Student: The target is a bacterial PqqD family protein: MLTIDTRLCLSEDVVFQSLGDGQETVLVSLKTGYLYSCNDTTRTFLEAVDGKKTLAEIGRELLAVFKVSEDRVIADLRSLADRMLAEGLVSVANGKSA

The starting nanobody, numbered sequentially along its chain, is: QVQLVESGGGSAQPGGSLRLSCAVSGSLNELEYMGWFRQAPGKQRELVARIRASDGSANYADSVKGRFTISRDNGWNTVYLQSNSLKPEDSAVYYCNVIDKLGNGGFYREYWGQGTQVTVSS

The two are predicted to dock like this:
Amino acid sequence: MLTIDTRLCLSEDVVFQSLGDGQETVLVSLKTGYLYSCNDTTRTFLEAVDGKKTLAEIGRELLAVFKVSEDRVIADLRSLADRMLAEGLVSVANGKSA
Amino acid sequence: QVQLVESGGGSAQPGGSLRLSCAVSGSLNELEYMGWFRQAPGKQRELVARIRASDGSANYADSVKGRFTISRDNGWNTVYLQSNSLKPEDSAVYYCNVIDKLGNGGFYREYWGQGTQVTVSS
């Protein structure tokens, strides 16, 4: 299980795009061919993943945009990140920043 | 690992009936929807009918209401589409679709069958 100090990258084999209707984002794993969909909160999480921010830092960014409790955001982000890691959509970044 | 296999397509005359089946094998995390989409040549894929797993409620496209009925077995291993009073405009490739919930809302894996042709003669 990932910690809140974990940094993540989007996997190189993942493509995502908005459907243009503003509600859903579609992800495709080029490695597996699986298709995924996600809501605005998950899209905002994926847009924040850059290999440099921790889950805790991303959680604070989400709190600034979405009106939910901090405890719920942290729990939901850890669960989401664990699932995306298991699906091969993200990978753990090295924690080494300059 | 999850596989969707459609059957029951074919030819019908106007006013006829076909029963489509989709066998779902493999392990899902948490089933959200099972349903049917269709695509005619040159048109976008459109929803025909779907069932929400949480409460069993069904939704239908307006063009098929009263003529088509979606159902499933108790184990959610097979979803069916009973297609009555068929019209030439129902001709399309019909795709089984399964939506699997992967997290606490807002993150899903989508599965699609290979499709089965339905042809209603004019």
């Amino acid at each position: 299980m990932l910690t809140i100090d974990t940094r993540l990258c989007l996997s190189e084999d993942v493509v995502f795009q908005s459907l243009g209707d503003g509600q859903e984002t579609v992800l495709v794993s080029l490695k597996t061919g699986y298709l995924y969909s996600c809501n605005d909160t998950t899209r905002t999480f994926l847009e924040a993943v850059d290999g440099k921010k921790t889950l805790a830092e991303i959680g604070r960014e989400l709190l600034a945009v979405f009106k939910v409790s901090e405890d719920r955001v942290i729990a939901d982000l850890r669960s989401l990140a664990d699932r995306m890691l298991a699906e091969g959509l993200v990978s753990v970044a090295n924690g080494k920043s300059a | 690992q999850v596989q969707l296999v459609e059957s029951g397509g074919g030819s019908a005359q106007p006013g006829g009936s076909l029963r489509l089946s989709c066998a779902v094998s493999g392990s899902l995390n948490e089933l959200e929807y099972m349903g049917w989409f269709r695509q005619a040549p040159g048109k976008q894929r459109e929803l025909v009918a779907r069932i929400r797993a949480s409460d069993g409620s069904a939704n239908y496209a307006d063009s098929v209401k009263g003529r088509f009925t979606i159902s499933r077995d108790n184990g959610w291993n097979t979803v069916y589409l009973q297609s009555n009073s068929l019209k030439p405009e129902d001709s399309a490739v019909y795709y089984c679709n399964v939506i699997d919930k992967l997290g606490n809302g807002g993150f899903y894996r989508e599965y699609w069958g290979q499709g089965t042709q339905v042809t209603v003669s004019s």

Tutor: Every structure here, and every gain, loss or neutral effect, is computed rather than measured.

Student: Would N104H, F107L and E110S strengthen how the binder grips the target?

Tutor: No, they weaken the predicted grip. The binder's Phe107 rests against target Tyr36, Leu80, Arg83, Met84 and Leu89, and the smaller leucine loses Leu80 and Arg83. Binder Ser110 keeps the backbone hydrogen bond to target Leu35, but gives up glutamate's packing and its hydrogen bond to target Ser37. The new histidine only grazes the surface, probably too little to compensate.

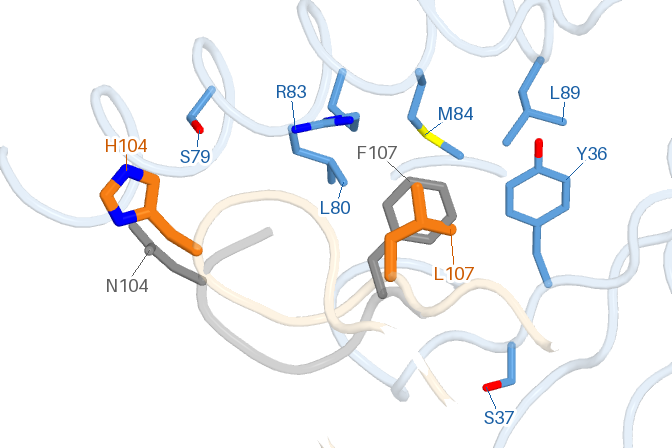
F107L and N104H near target Tyr36, Ser79, Leu80 and Met84, with old side chains gray, new ones orange and target residues blue. Each close-up shows one of several predicted models, with close polar atoms joined by dashes; the description keeps to bonds found in a majority of the models.

Student: How would you characterise the binding outcome of L102I, F107M and R109Y?

Tutor: Greatly impaired binding is predicted, with no reliable placement on the target. In the working design, still the starting one, Arg109 lies against target Tyr34 and Tyr36 and forms a salt bridge with Glu87. Tyrosine cannot supply that charge, though the other swaps may also contribute.

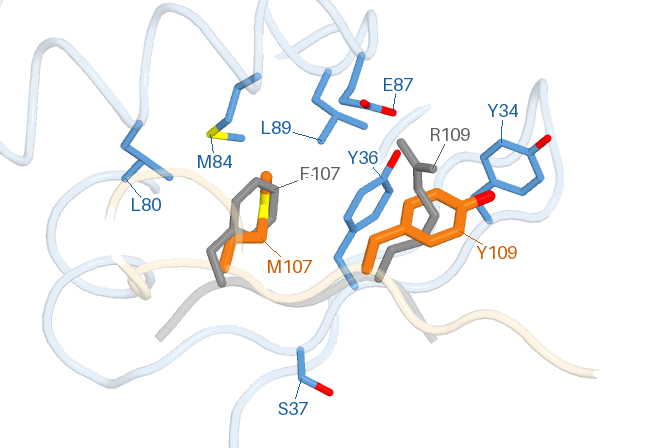
F107M and R109Y beside target Tyr34, Tyr36, Met84 and Glu87.

Student: After L102Q and G105Q, does the binder attach better than before?

Tutor: No, it is expected to attach less well. Binder Leu102 nestles against target Tyr36, Arg83 and Glu87, whereas glutamine there makes only a hydrogen bond to Arg83. Binder Gln105 hardly reaches target Asn39 and Thr42. Lost nonpolar packing is a plausible cause.

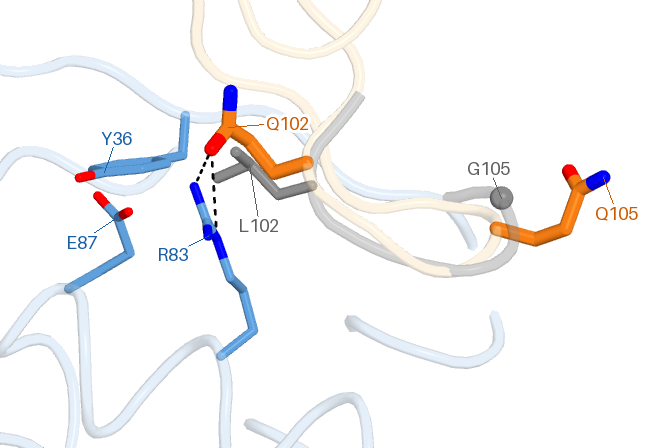
L102Q and G105Q with target Tyr36, Arg83 and Glu87.

Student: Do R109W, E110T and Y111W weaken the interaction?

Tutor: Yes, the modelled interaction is far weaker, and the binder's position becomes uncertain. The original three residues run along the target strand from Tyr34 to Ser37. Two bulky tryptophans may fit poorly there, and the charge that pairs with target Glu87 is gone.

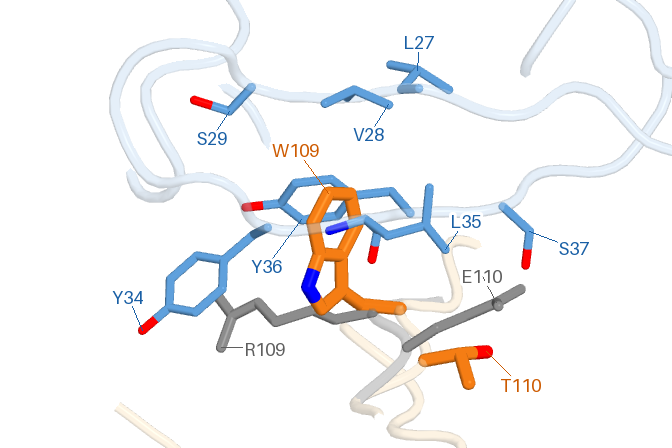
R109W and E110T, laid onto the working design's pose, along target Tyr34 to Ser37.

Student: Is the variant with G105E, G106V and R109D a poorer binder than the working design?

Tutor: Yes, a far poorer one in the prediction, which finds no convincing complex. Aspartate at binder position 109 could repel target Glu87. Binder Gly106 makes a backbone hydrogen bond with target Asn39, and a branched valine might distort that geometry.

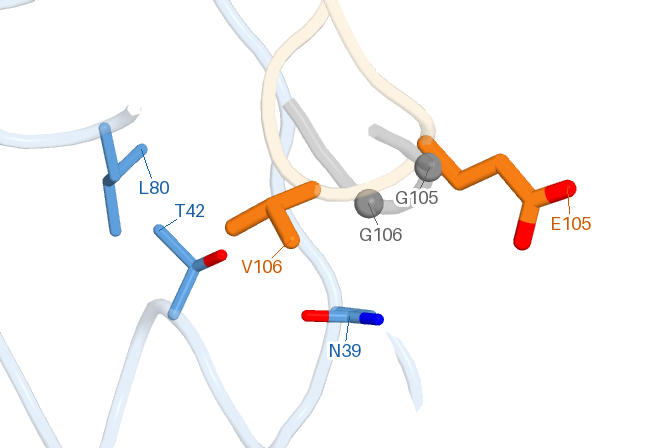
G106V and G105E, overlaid on the working design's pose, near target Asn39, Thr42 and Leu80.

Student: Are N29L, G106S and E110P favourable or unfavourable for binding?

Tutor: Strongly unfavourable, as computed, and no trustworthy pose emerges. Proline lacks an amide hydrogen and could disrupt the backbone pairing of binder position 110 with target Leu35. Leucine's side chain also cannot replace the hydrogen bond from binder Asn29, in CDR1, to target Arg83.

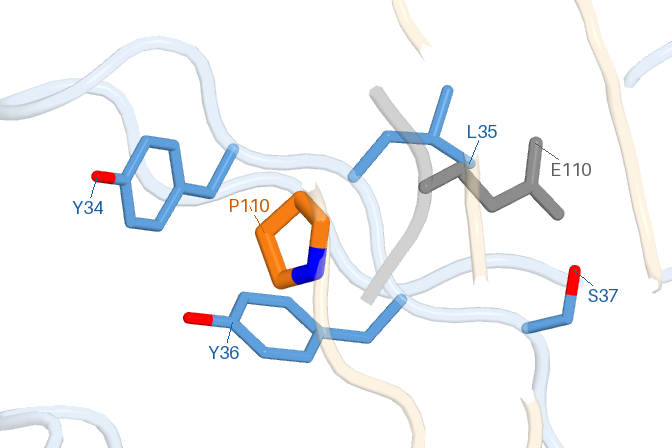
E110P beside target Tyr34, Leu35, Tyr36 and Ser37.

Student: Would N29K and F107E strengthen the grip?

Tutor: No, the predicted grip weakens sharply, leaving no dependable model of the contacts. Glutamate would put a charge among target Leu80, Met84 and Leu89, where the binder's phenyl ring suits the greasy surroundings. The new lysine might also be repelled by target Arg83.

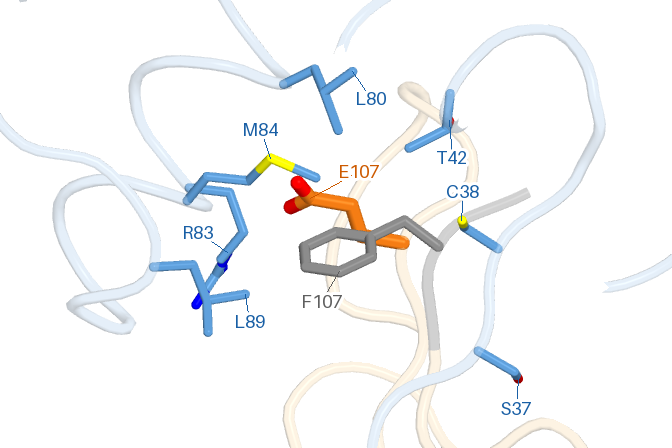
F107E, superimposed on the working design's pose, among target Leu80, Arg83, Met84 and Leu89.

Student: What is the binding outcome of L102Y, R109K and E110D?

Tutor: Predicted binding is severely impaired, and the pose is unresolved. Two of these swaps preserve charge, so the reach and shape of binder Arg109 and Glu110 may matter too. Alternatively, tyrosine may sit badly at binder position 102. This variant cannot separate those explanations.

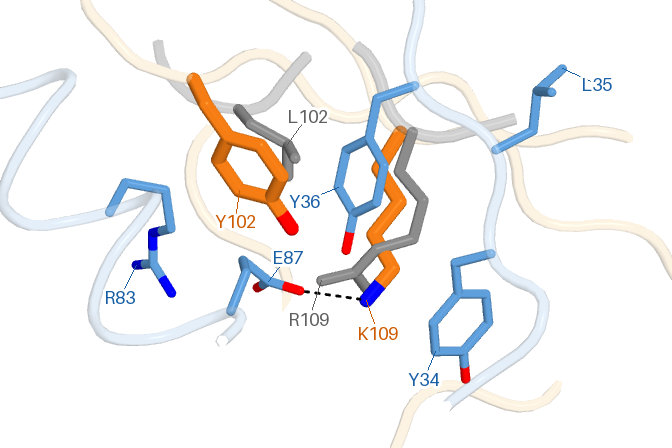
R109K and L102Y near target Tyr34, Tyr36, Arg83 and Glu87.

Student: With N29Y, R109P and Y111W, does the binder attach better?

Tutor: No, it is predicted to attach much less well, without a clear docking position. Proline removes the salt bridge to target Glu87 and may bend the binder's paired strand. The other swaps alter residues that touch target Arg83 and Tyr34.

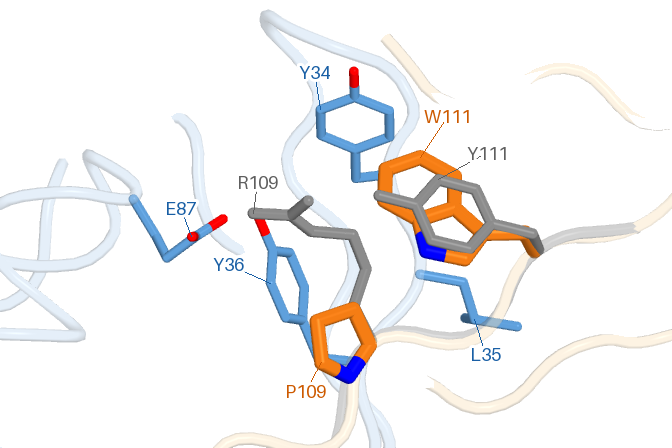
R109P and Y111W, laid onto the working design's pose, by target Tyr34, Tyr36 and Glu87.

Student: Do G103D and E110H weaken the interaction?

Tutor: No, the modelled interaction tightens, and this becomes the working design. Binder Gly103 has no lasting contact, but aspartate there hydrogen-bonds to Ser79 and touches Leu80 on the target helix. Binder His110 retains glutamate's contacts with target Leu35 and Ser37 and adds packing against Tyr36, which suits a flat ring. Either swap, or both, could account for the gain.

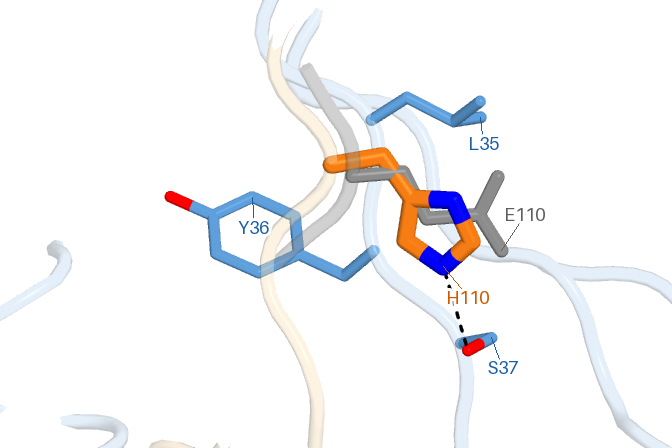
E110H against target Leu35, Tyr36 and Ser37.

Student: Is the variant with L102S, Y108L and R109P a poorer binder than this working design?

Tutor: Yes, it is expected to be much poorer, and it cannot be placed with confidence. Serine is probably too small to reproduce the packing of binder Leu102. Proline again replaces binder Arg109, between the residues whose backbones pair with target Ser37 and Leu35.

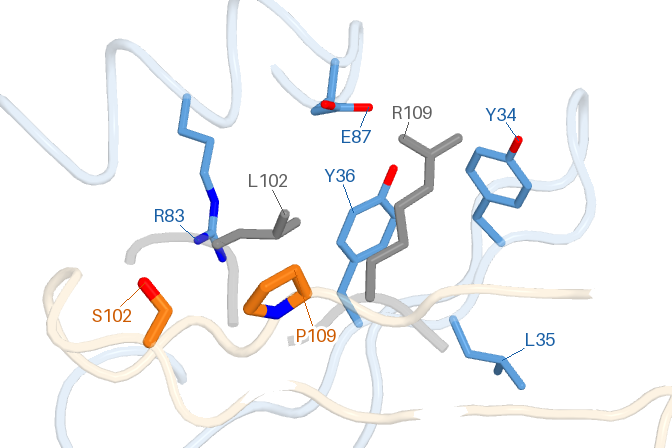
R109P and L102S with target Tyr34, Tyr36, Arg83 and Glu87.

Student: Are L102W and Y108F favourable or unfavourable?

Tutor: Unfavourable, according to the prediction. Binder Trp102 reaches further, to target Met84 and Leu89, and binder Phe108 adds packing on target Ser37. Target Arg83 gains a salt bridge with binder Asp103 but loses its contacts with binder Asn29 and Phe107. These mixed changes do not clearly explain the decline.

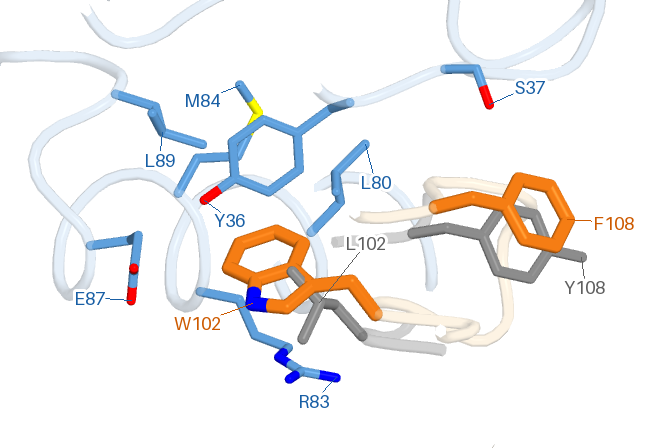
L102W and Y108F near target Ser37, Arg83, Met84 and Leu89.

Student: Would L102W with F107L strengthen the grip?

Tutor: No, the computed grip weakens. Tryptophan adds target Met84, while leucine gains target Cys38 but loses Arg83 and Leu89. Binder Gly105 also loses its backbone hydrogen bond to target Asn39. Those losses may outweigh the additions.

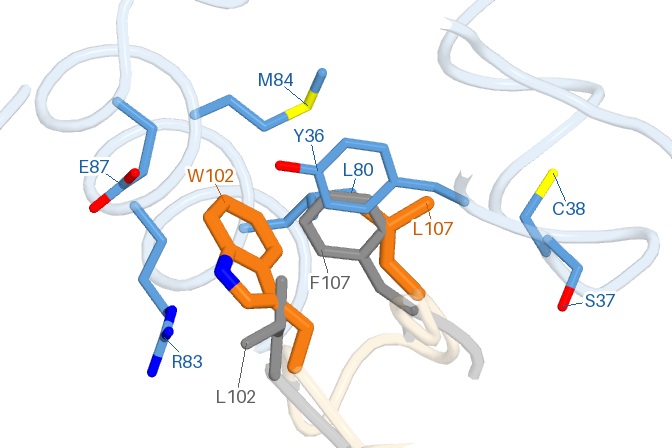
F107L and L102W among target Tyr36, Cys38, Leu80, Arg83 and Met84.

Student: How would you characterise the outcome of L102W, G105L and Y108F?

Tutor: Improved binding is predicted, and all three swaps join the working design. Binder Leu105 keeps the backbone hydrogen bonds to target Asn39 and Thr42, and its side chain now meets Thr41, Thr42, Phe45, Asp76 and Leu80 on the target helices. The other two swaps fare worse without it, so G105L makes the difference in this setting, probably by burying surface that glycine leaves uncovered.

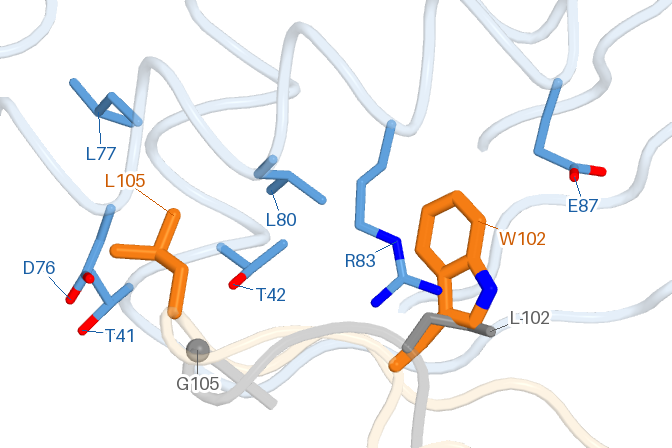
L102W and G105L with target Thr41, Thr42, Asp76, Leu80 and Arg83.

Student: After K101R and F107L, does the binder attach better?

Tutor: No, it is expected to attach about as before, so the working design stands. Binder Arg101 merely brushes target Asn39. Binder Leu107 holds on to target Tyr36, Thr42 and Leu80 but loses Leu27, Cys38, Leu46, Met84 and Leu89. The contacts alone do not explain why this costs so little.

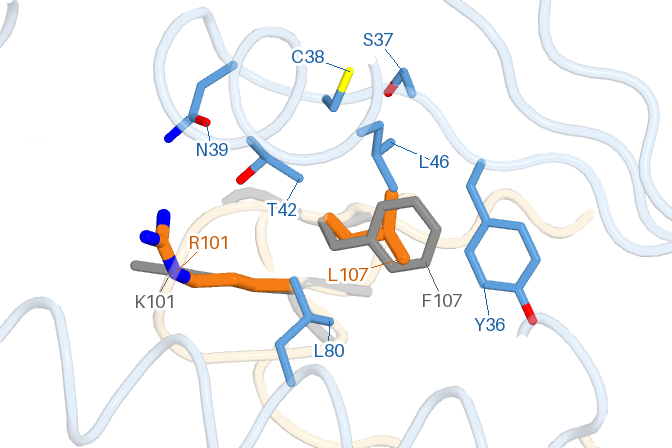
F107L and K101R near target Tyr36, Asn39, Thr42 and Leu80.

Student: Do G56D and F107L weaken the interaction?

Tutor: No, the modelled interaction is essentially unaffected, and neither swap is kept. Binder position 56, in CDR2, makes no stable contact either way, and leucine shows the same reduced packing. Perhaps binder Trp102 and Leu105 now cover enough nonpolar surface to make the ring dispensable.

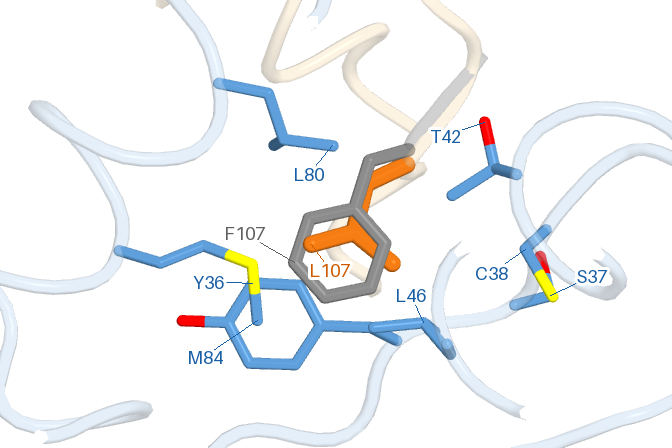
F107L among target Tyr36, Thr42, Leu46, Leu80 and Met84.

Student: Is the variant with G56D, N104K and F107L a poorer binder?

Tutor: No, it is predicted to be equivalent, and the working design stays. Binder Lys104, like asparagine, only skims target Asp76, forming no salt bridge despite the opposite charges. Binder Leu107 retains target Met84 this time, while binder Leu105 loses target Phe45.

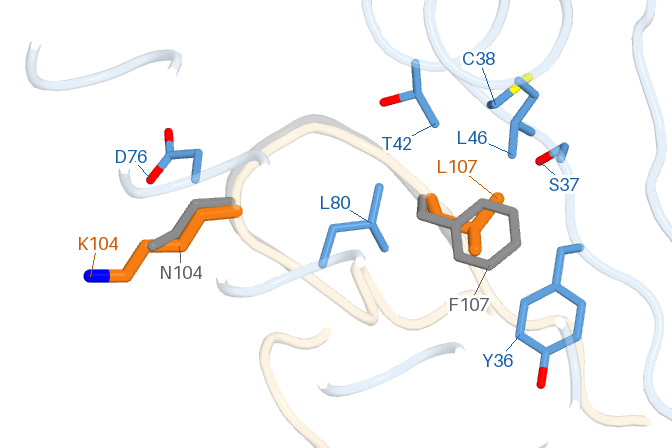
F107L and N104K with target Tyr36, Thr42, Asp76 and Leu80.

Student: Are D103Q, L105G and F108Q favourable or unfavourable?

Tutor: Strongly unfavourable for predicted binding. Glycine removes the leucine's packing across the target helices, the binder shifts, and its Trp102 loses target Tyr36, Leu80 and the backbone hydrogen bond to Arg83. The glutamines hydrogen-bond to target Arg83 and Ser37, apparently without making up for that.

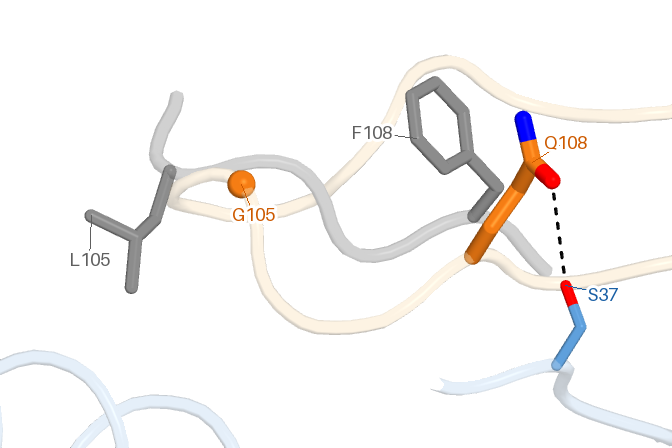
L105G and F108Q near target Ser37, with the old binder laid onto the new pose.

Student: Which design comes out best overall?

Tutor: The one carrying L102W, G103D, G105L, Y108F and E110H. It is predicted to bind far better than the start, with a confidently modelled interface.

Its sequence is: QVQLVESGGGSAQPGGSLRLSCAVSGSLNELEYMGWFRQAPGKQRELVARIRASDGSANYADSVKGRFTISRDNGWNTVYLQSNSLKPEDSAVYYCNVIDKWDNLGFFRHYWGQGTQVTVSS

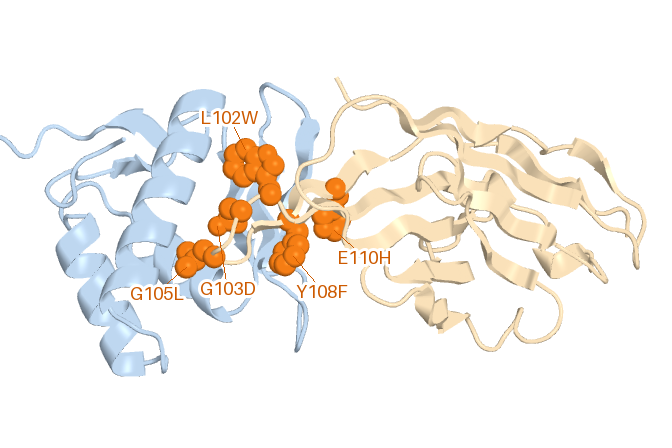
The whole final complex, with the target pale blue, the binder pale orange and side chains that differ from the start as orange spheres.

Student: What does this target want from a binder?

Tutor: The predictions favour a CDR3 that pairs with the target's strand and covers the neighbouring helices. Binder Gly106, Phe108 and His110 bond backbone to backbone with target Asn39, Ser37 and Leu35. Arginine appears preferred at binder position 109, where it reaches target Tyr34, Tyr36 and Glu87, and binder Tyr111 also leans on target Tyr34.

Against the helices, they favour hydrophobic side chains at binder positions 102, 105 and 107. Leu105 has the clearest support. Trp102 is part of a gain only alongside it, and in that setting position 107 accepts phenylalanine or leucine. Binder Asp103 and His110 help as a pair.

They disfavour variants with proline in the paired strand, a polar residue at 102, a charge at 107, or replacements for Gly106 or Arg109. Those swaps always come with others, so each warning remains an inference.